# Building an interface around a tyrosine of the ferric uptake regulation protein

A tyrosine at the start of a helix, offering both an aromatic ring and backbone hydrogen-bonding groups, marks this site on the bacterial ferric uptake regulation protein. The binder is a 77-residue miniprotein. All structures and binding effects here are computed, and however plausible, none has been measured.

Target sequence: MDQKRLEVFQQFAAEKGLKSTRQRDSIVATFLKSDAHLSVEDLHHLVQEVNPKIGYATVYRTLKLLAESGLAVERKFDDGQARYEHLDPEEHHDHLICLDCGEIVEFEDKQIEALQEEVADRLGFHVVSHNLDMYGYCSKCRKERG

Starting binder: QNVSKEEIIKSAKELGLPDIKEIKEEGDPYSARYLLYNEDNKVAAFVQPDEDGEKFYIYVIDKHGNMIAEKELKLIQ

Here is the predicted structure of the unmutated complex.
Amino acid sequence: MDQKRLEVFQQFAAEKGLKSTRQRDSIVATFLKSDAHLSVEDLHHLVQEVNPKIGYATVYRTLKLLAESGLAVERKFDDGQARYEHLDPEEHHDHLICLDCGEIVEFEDKQIEALQEEVADRLGFHVVSHNLDMYGYCSKCRKERG
Amino acid sequence: QNVSKEEIIKSAKELGLPDIKEIKEEGDPYSARYLLYNEDNKVAAFVQPDEDGEKFYIYVIDKHGNMIAEKELKLIQ
């Protein structure tokens, strides 16, 4: 469990006038321990292993708060489904995103990174972070399209 | 402190769901008290108590899992 990020979230919630709750803290702790890109349904399933009384609405609202706090990034796909990953400014993962099923494949390629650095240097930028998202169809969905 | 099915149906209509086919007292997949099924046999809304169990809310959910509307329900007196 990332205790420091949990404390950051708790301070954010307090500044918004929200009281700390055991259910919310459990949801946040579960989210921060996961390395996956989680939908609301995915996280709800995980937290039920900790406390089966935690309802879907509580998980949904907590994820929205996490995104507002900057501790999570919300990604919406063309099909309208949202997924959340916790923010890690040291990760420069690029993403391949399936427009049909929402599968996300993370990748990192040193040649792409080198080209990005060359472009930034040529244009006089100091790059703090980047994200490269490519949208298409995964191997499963390509077969179904024919 | 329960909620009547009449109050649930009335509240669903107020939230734009006039076509609820069935209300079941079951939790999965939302850990809910009640699930409201539309004519396609899909969950269109659910009823969940607050954390203290003192209030109940109906939440409208779209096909992507987004909660798009909510209302506090009147409890049985």

The tyrosine is the target's Y56, and the starting binder meets it with a β-sheet and neighbouring loops. Every mutation is in the binder. Each trial is built on and compared with the running best, initially the starting design.

## The sheet face and its flanking loops

Are Y30L, H64N, N66G and E70Q together likely to strengthen binding? No, they probably weaken it greatly. In the starting binder, Y30 lies against the target's Y56 and pairs with its backbone. Binder H64 and N66 hydrogen-bond to the backbone of the target's D79 and G80, respectively, and E70 forms a salt bridge with the target's R61. The variant has no reliable pose, and with an aromatic ring, polar groups and a charge all altered, no single mutation can be blamed.

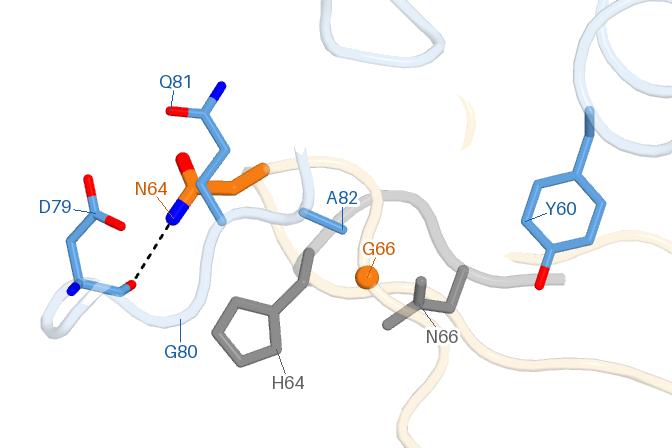
H64N and N66G near the target's Y60 and D79 to A82, with old side chains gray, new ones orange and target residues blue. Here and below, any dashes link polar atoms that lie close in one sampled model; the description keeps to bonds found in a majority of the models.

How do F46Y, Q48E, Y59W and H64N affect binding? Unfavourably: predicted binding suffers. On the binder's third strand, Y46 touches the target's Y56 but no longer A57, while E48 loses the glutamine's hydrogen bond to the target's T58. Binder W59 keeps the old packing, but N64 lets go of the target's D79. The pose shifts, and binder Y30 loses its hold on the target's Y56. Glutamate cannot donate a side-chain hydrogen bond as glutamine does, which may contribute.

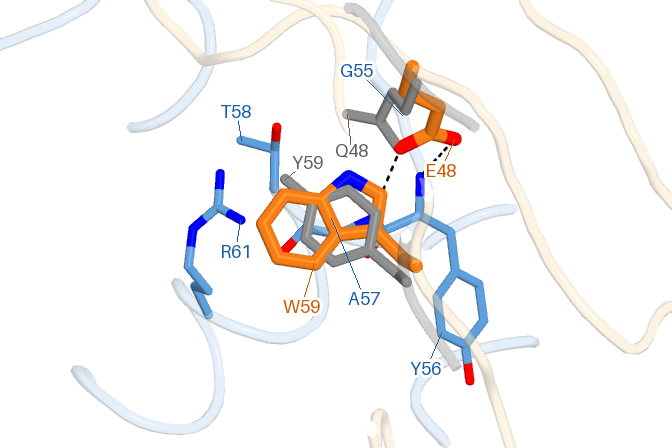
Q48E and Y59W beside the target's G55, Y56, A57, T58 and R61.

Would F46Y with E70R hurt the binder's grip? Yes, it is predicted to weaken severely. Binder F46 rests on the target's Y56 and A57, and tyrosine adds a hydroxyl to that nonpolar contact. E70R puts a positive charge where the target's R61 had a negative partner. Repulsion is plausible, but no dependable pose emerges to show it.

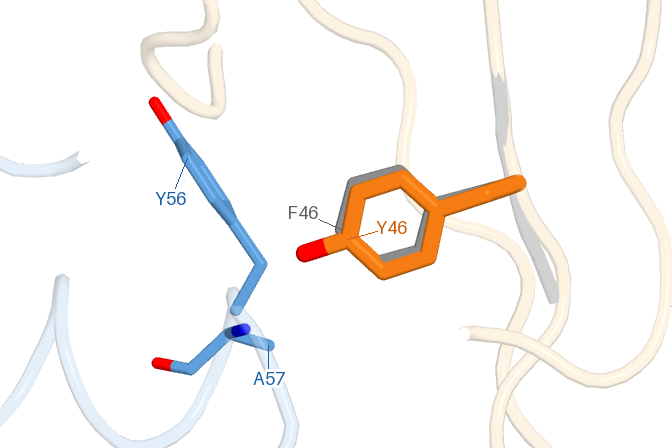
F46Y laid onto the earlier pose, beside the target's Y56 and A57.

Is P29T with Q48M likely to improve binding? No, a large loss is expected. Binder P29 only grazes the target's H44, though proline may stiffen its loop. Binder Q48 hydrogen-bonds to the target's T58 and to the backbone of Y56 and A57, which methionine's side chain cannot reproduce. That is a reasonable suspect, although the mutations come together and the variant cannot be placed with confidence.

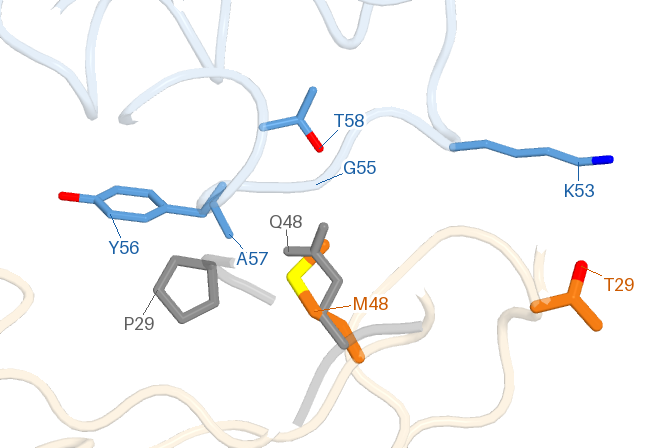
Q48M and P29T laid onto the earlier pose, near the target's K53 and G55 to T58.

What effect do F46M and E70I have on binding? A strongly unfavourable one, by prediction. A flexible chain replaces the ring against the target's Y56 and A57, and isoleucine cannot form the salt bridge with the target's R61. The complex is again unresolved. Every replacement of binder E70 so far accompanies a large loss, but always alongside other mutations.

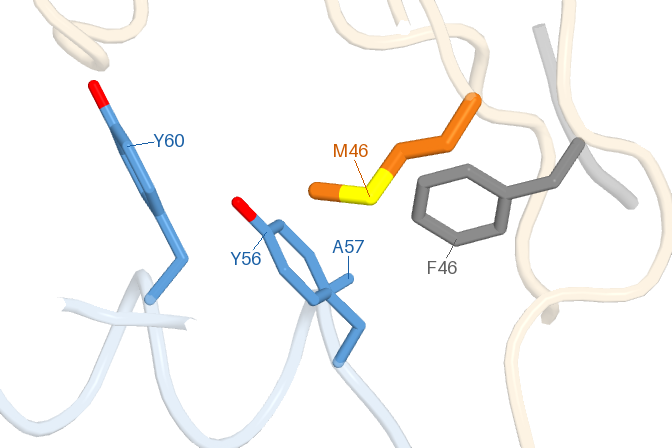
F46M beside the target's Y56, A57 and Y60.

## The binder loops at positions 31 and 51

Would S31A loosen the binder's hold? No, predicted binding holds about steady. The serine hydrogen-bonds to the target's H44 and Q48, whereas alanine only brushes these and the target's P52, I54 and G55. Binder N66 also loses its bond to the target's G80. The serine's bonds seem to be worth little, perhaps because water can replace them. The mutation is not kept at this point.

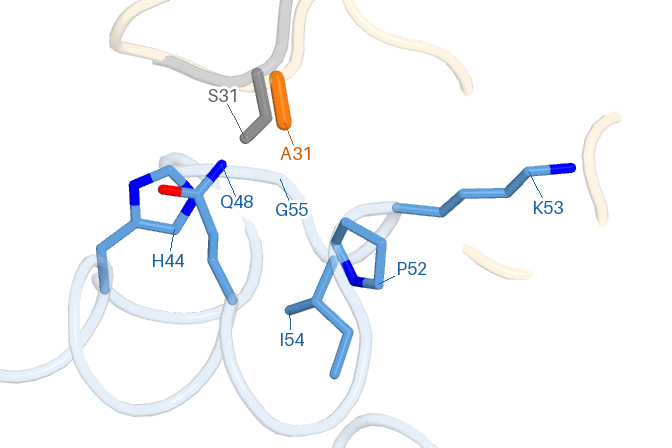
S31A among the target's H44, Q48 and P52 to G55.

Are S31N, Q48E, E51K and N66P likely to tighten binding? No, they probably make it much weaker. The changes enlarge binder residue 31, replace the amide that caps the target's helix at Y56 and A57, and reverse a charge beside the target's T21 and Q23. Proline also removes the asparagine that bonds to the target's G80. With no trustworthy pose, their effects cannot be separated.

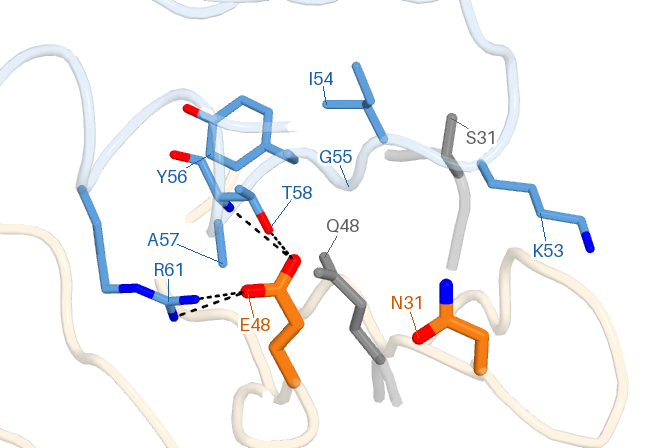
Q48E and S31N near the target's K53 to T58 and R61.

What does E51I do to binding? Predicted binding suffers badly. Binder E51 sits in a loop against the target's T21 and Q23, and this lone change leaves no convincing pose. The target's R22 and R24 make this a positively charged stretch, so a branched hydrocarbon is probably a poor substitute for an acid.

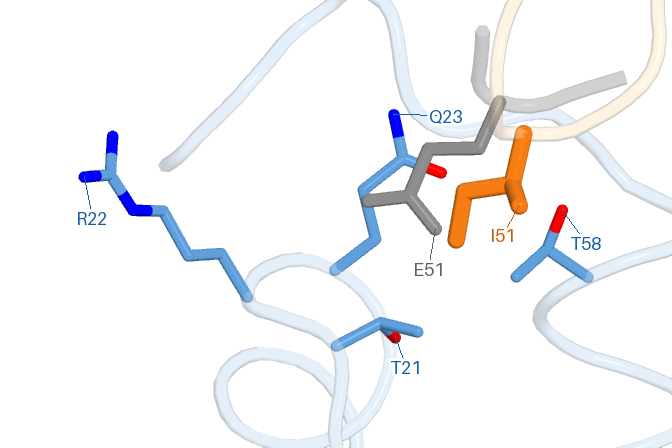
E51I laid onto the earlier pose, near the target's T21, R22, Q23 and T58.

Would D28I with E51L hurt the grip? Yes, a steep decline is predicted. Binder D28 has no lasting target contact to lose, while leucine again removes the acid beside the target's T21 and Q23. The pose is uncertain. The result fits a need for negative charge at binder position 51, although D28I may add harm of its own.

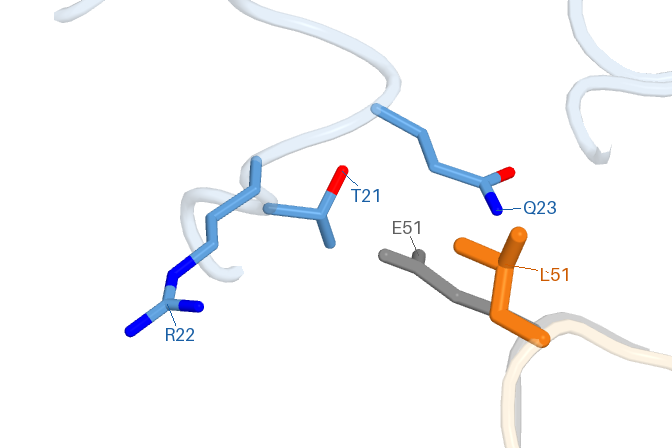
E51L laid onto the earlier pose, near the target's T21, R22 and Q23.

## Around the target's Y56

Is S31A with M67I likely to strengthen binding? Yes, likely. Alanine again trades the serine's hydrogen bonds for light contact. Binder M67 lies on the target's Y56, A57 and Y60, and isoleucine keeps the contacts with A57 and Y60. Since S31A alone is neutral, M67I probably supplies the gain. The contacts do not explain why, though a less flexible side chain may cost less to fix in place. Both mutations enter the running best.

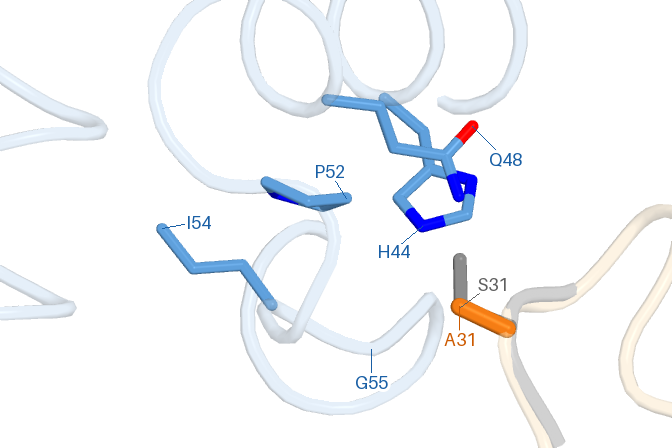
S31A near the target's H44, Q48, P52, I54 and G55.

How does binding respond to P29E, E39K, F46I and G65K? Favourably: predicted binding improves. Binder K65 keeps the glycine's backbone bond to the target's Y56 and adds packing and a salt bridge with the target's E41. Binder I46 stays on the target's Y56 but leaves A57, E29 loses the backbone bond that proline had by now made to the target's H44, and residue 39 stays clear of the target.

Elsewhere, binder E51 moves from the target's T21 and Q23 to a salt bridge with R24, and binder H64 and N66 gain bonds to the target's Q81 and G80. The lysine's new partner is an attractive explanation, but nothing isolates it. All four mutations are carried forward.

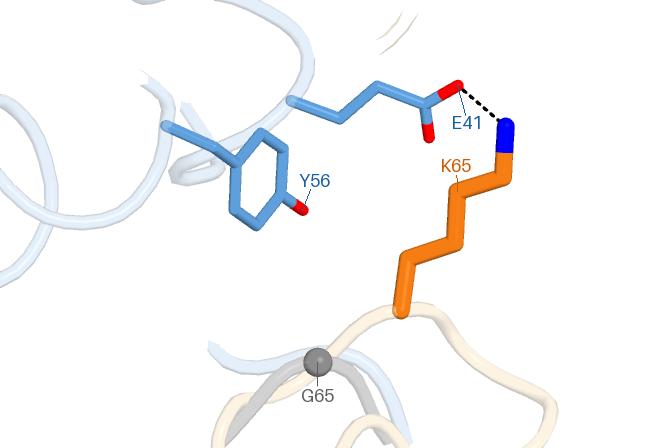
G65K beside the target's E41 and Y56.

Would A31G with I46L weaken the binder's hold? Yes, it is expected to. Binder A31 lightly touches the target's H44, Q48 and P52 to G55, while glycine reaches only G55. Leucine still meets the target's Y56, but binder Q48 loses its bond to that residue's backbone. A looser loop or a differently shaped side chain at 46 could each be responsible.

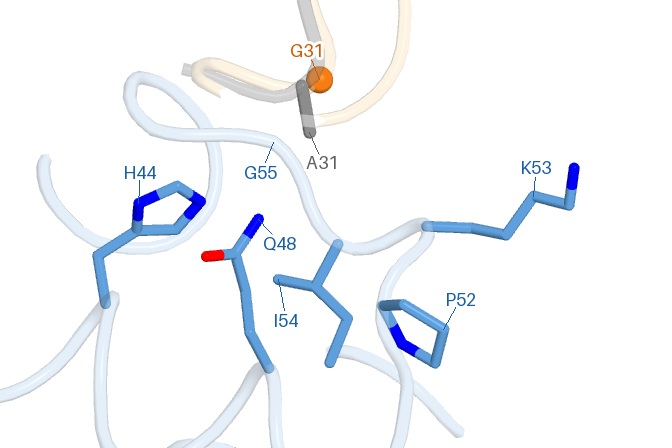
A31G near the target's H44, Q48 and P52 to G55.

## The target's arginines and the edges of the site

Is E51D likely to strengthen binding? Yes, the prediction is for an improvement. Glutamate pairs with the target's R24, while the shorter aspartate pairs with both R24 and R61. Binder E70 also gains a hydrogen bond to the target's Y60. The same charge on a shorter arm seems to sit better between the arginines, and E51D joins the running best.

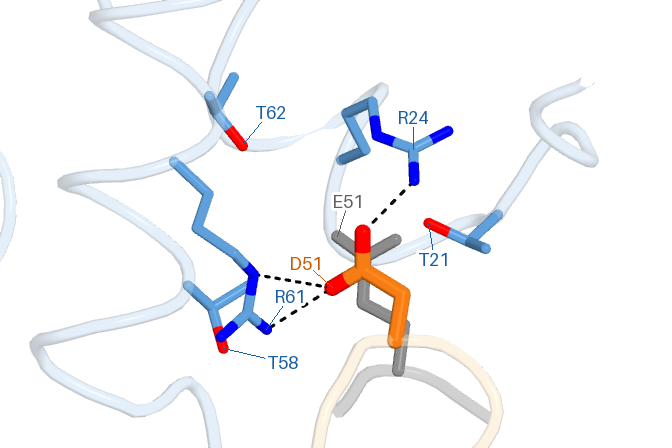
E51D among the target's T21, R24, T58, R61 and T62.

What is the effect of Y30V with I67V? Very unfavourable: modelled binding falls sharply. Binder V30 loses both the packing and the backbone pairing with the target's Y56. Binder I67 now touches the target's Y56 and Y60, but valine reaches only Y60. Binder I61 gains contact with the target's Y56, while binder Q48 loses its bond there. Shrinking both side chains probably leaves that tyrosine poorly held.

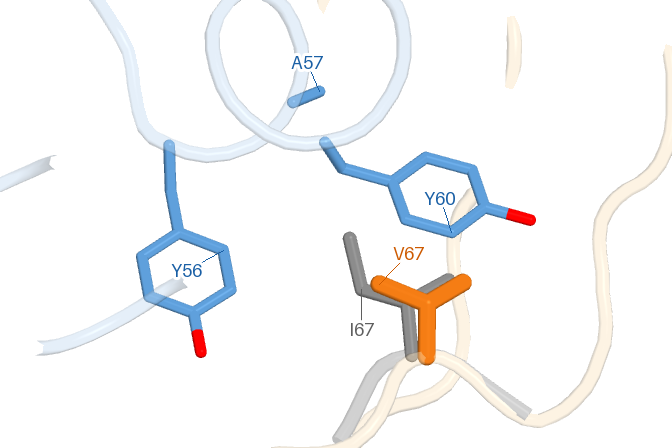
I67V beside the target's Y56, A57 and Y60.

Would A31T, D51G, Y59T and I67V hurt the grip? Yes, they are predicted to weaken it greatly. Binder T31 gains a hydrogen bond to the target's Q48 and packs against K53 to G55. However, G51 gives up the salt bridges to the target's R24 and R61, T59 loses the tyrosine's contacts with the target's Y60 and R61, and V67 again falls short of the target's Y56. Binder E70 switches from the target's Y60 to R61, but the gains apparently cannot offset the losses.

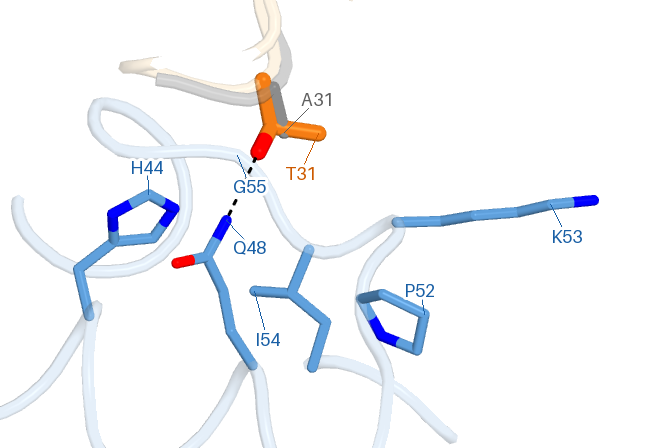
A31T near the target's H44, Q48 and P52 to G55.

Are L17V and E54D likely to strengthen binding? No, they are probably neutral. Both shorten a binder loop residue while keeping its character, and neither position makes steady contact with the target before or after. The running best stays as it is.

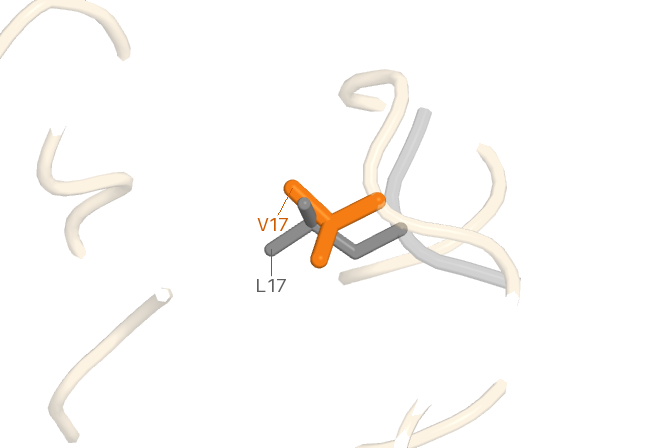
L17V, with no target residue close enough to be drawn.

## The interface as a whole

The best design overall carries P29E, S31A, E39K, F46I, E51D, G65K and M67I. It has a confidently modelled interface and is predicted to bind far better than the starting design.

Final binder: QNVSKEEIIKSAKELGLPDIKEIKEEGDEYAARYLLYNKDNKVAAIVQPDDDGEKFYIYVIDKHKNIIAEKELKLIQ

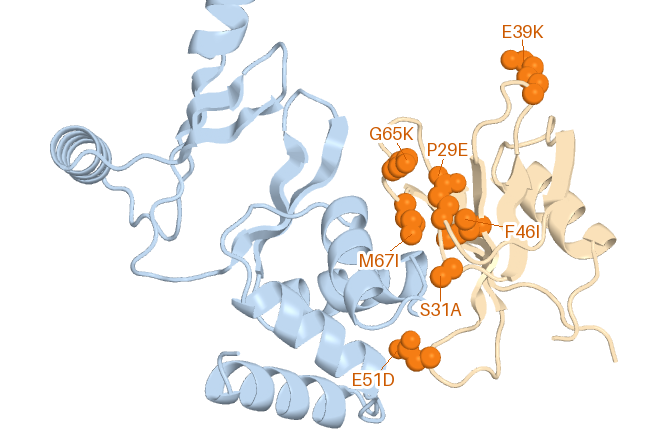
The final complex, with the target pale blue, the binder pale orange and side chains that differ from the start as orange spheres.

The predictions favour surrounding the target's Y56 with a tyrosine at binder position 30 and isoleucines at 46 and 67, while binder Q48 bonds to the exposed backbone at the start of that helix. They favour aspartate at binder position 51, between the target's R24 and R61, and the best design places K65 opposite the target's E41. It also retains binder Y59 and E70 against the target's Y60, and H64 and N66 along the target's D79 to A82. Alanine suffices at binder position 31.

The clearest thing to avoid is losing the acid at binder position 51. Replacing binder Q48 or E70, or shrinking the side chains at 30, 59 and 67, also accompanies weaker predicted binding, although those changes are seen only in combination with others.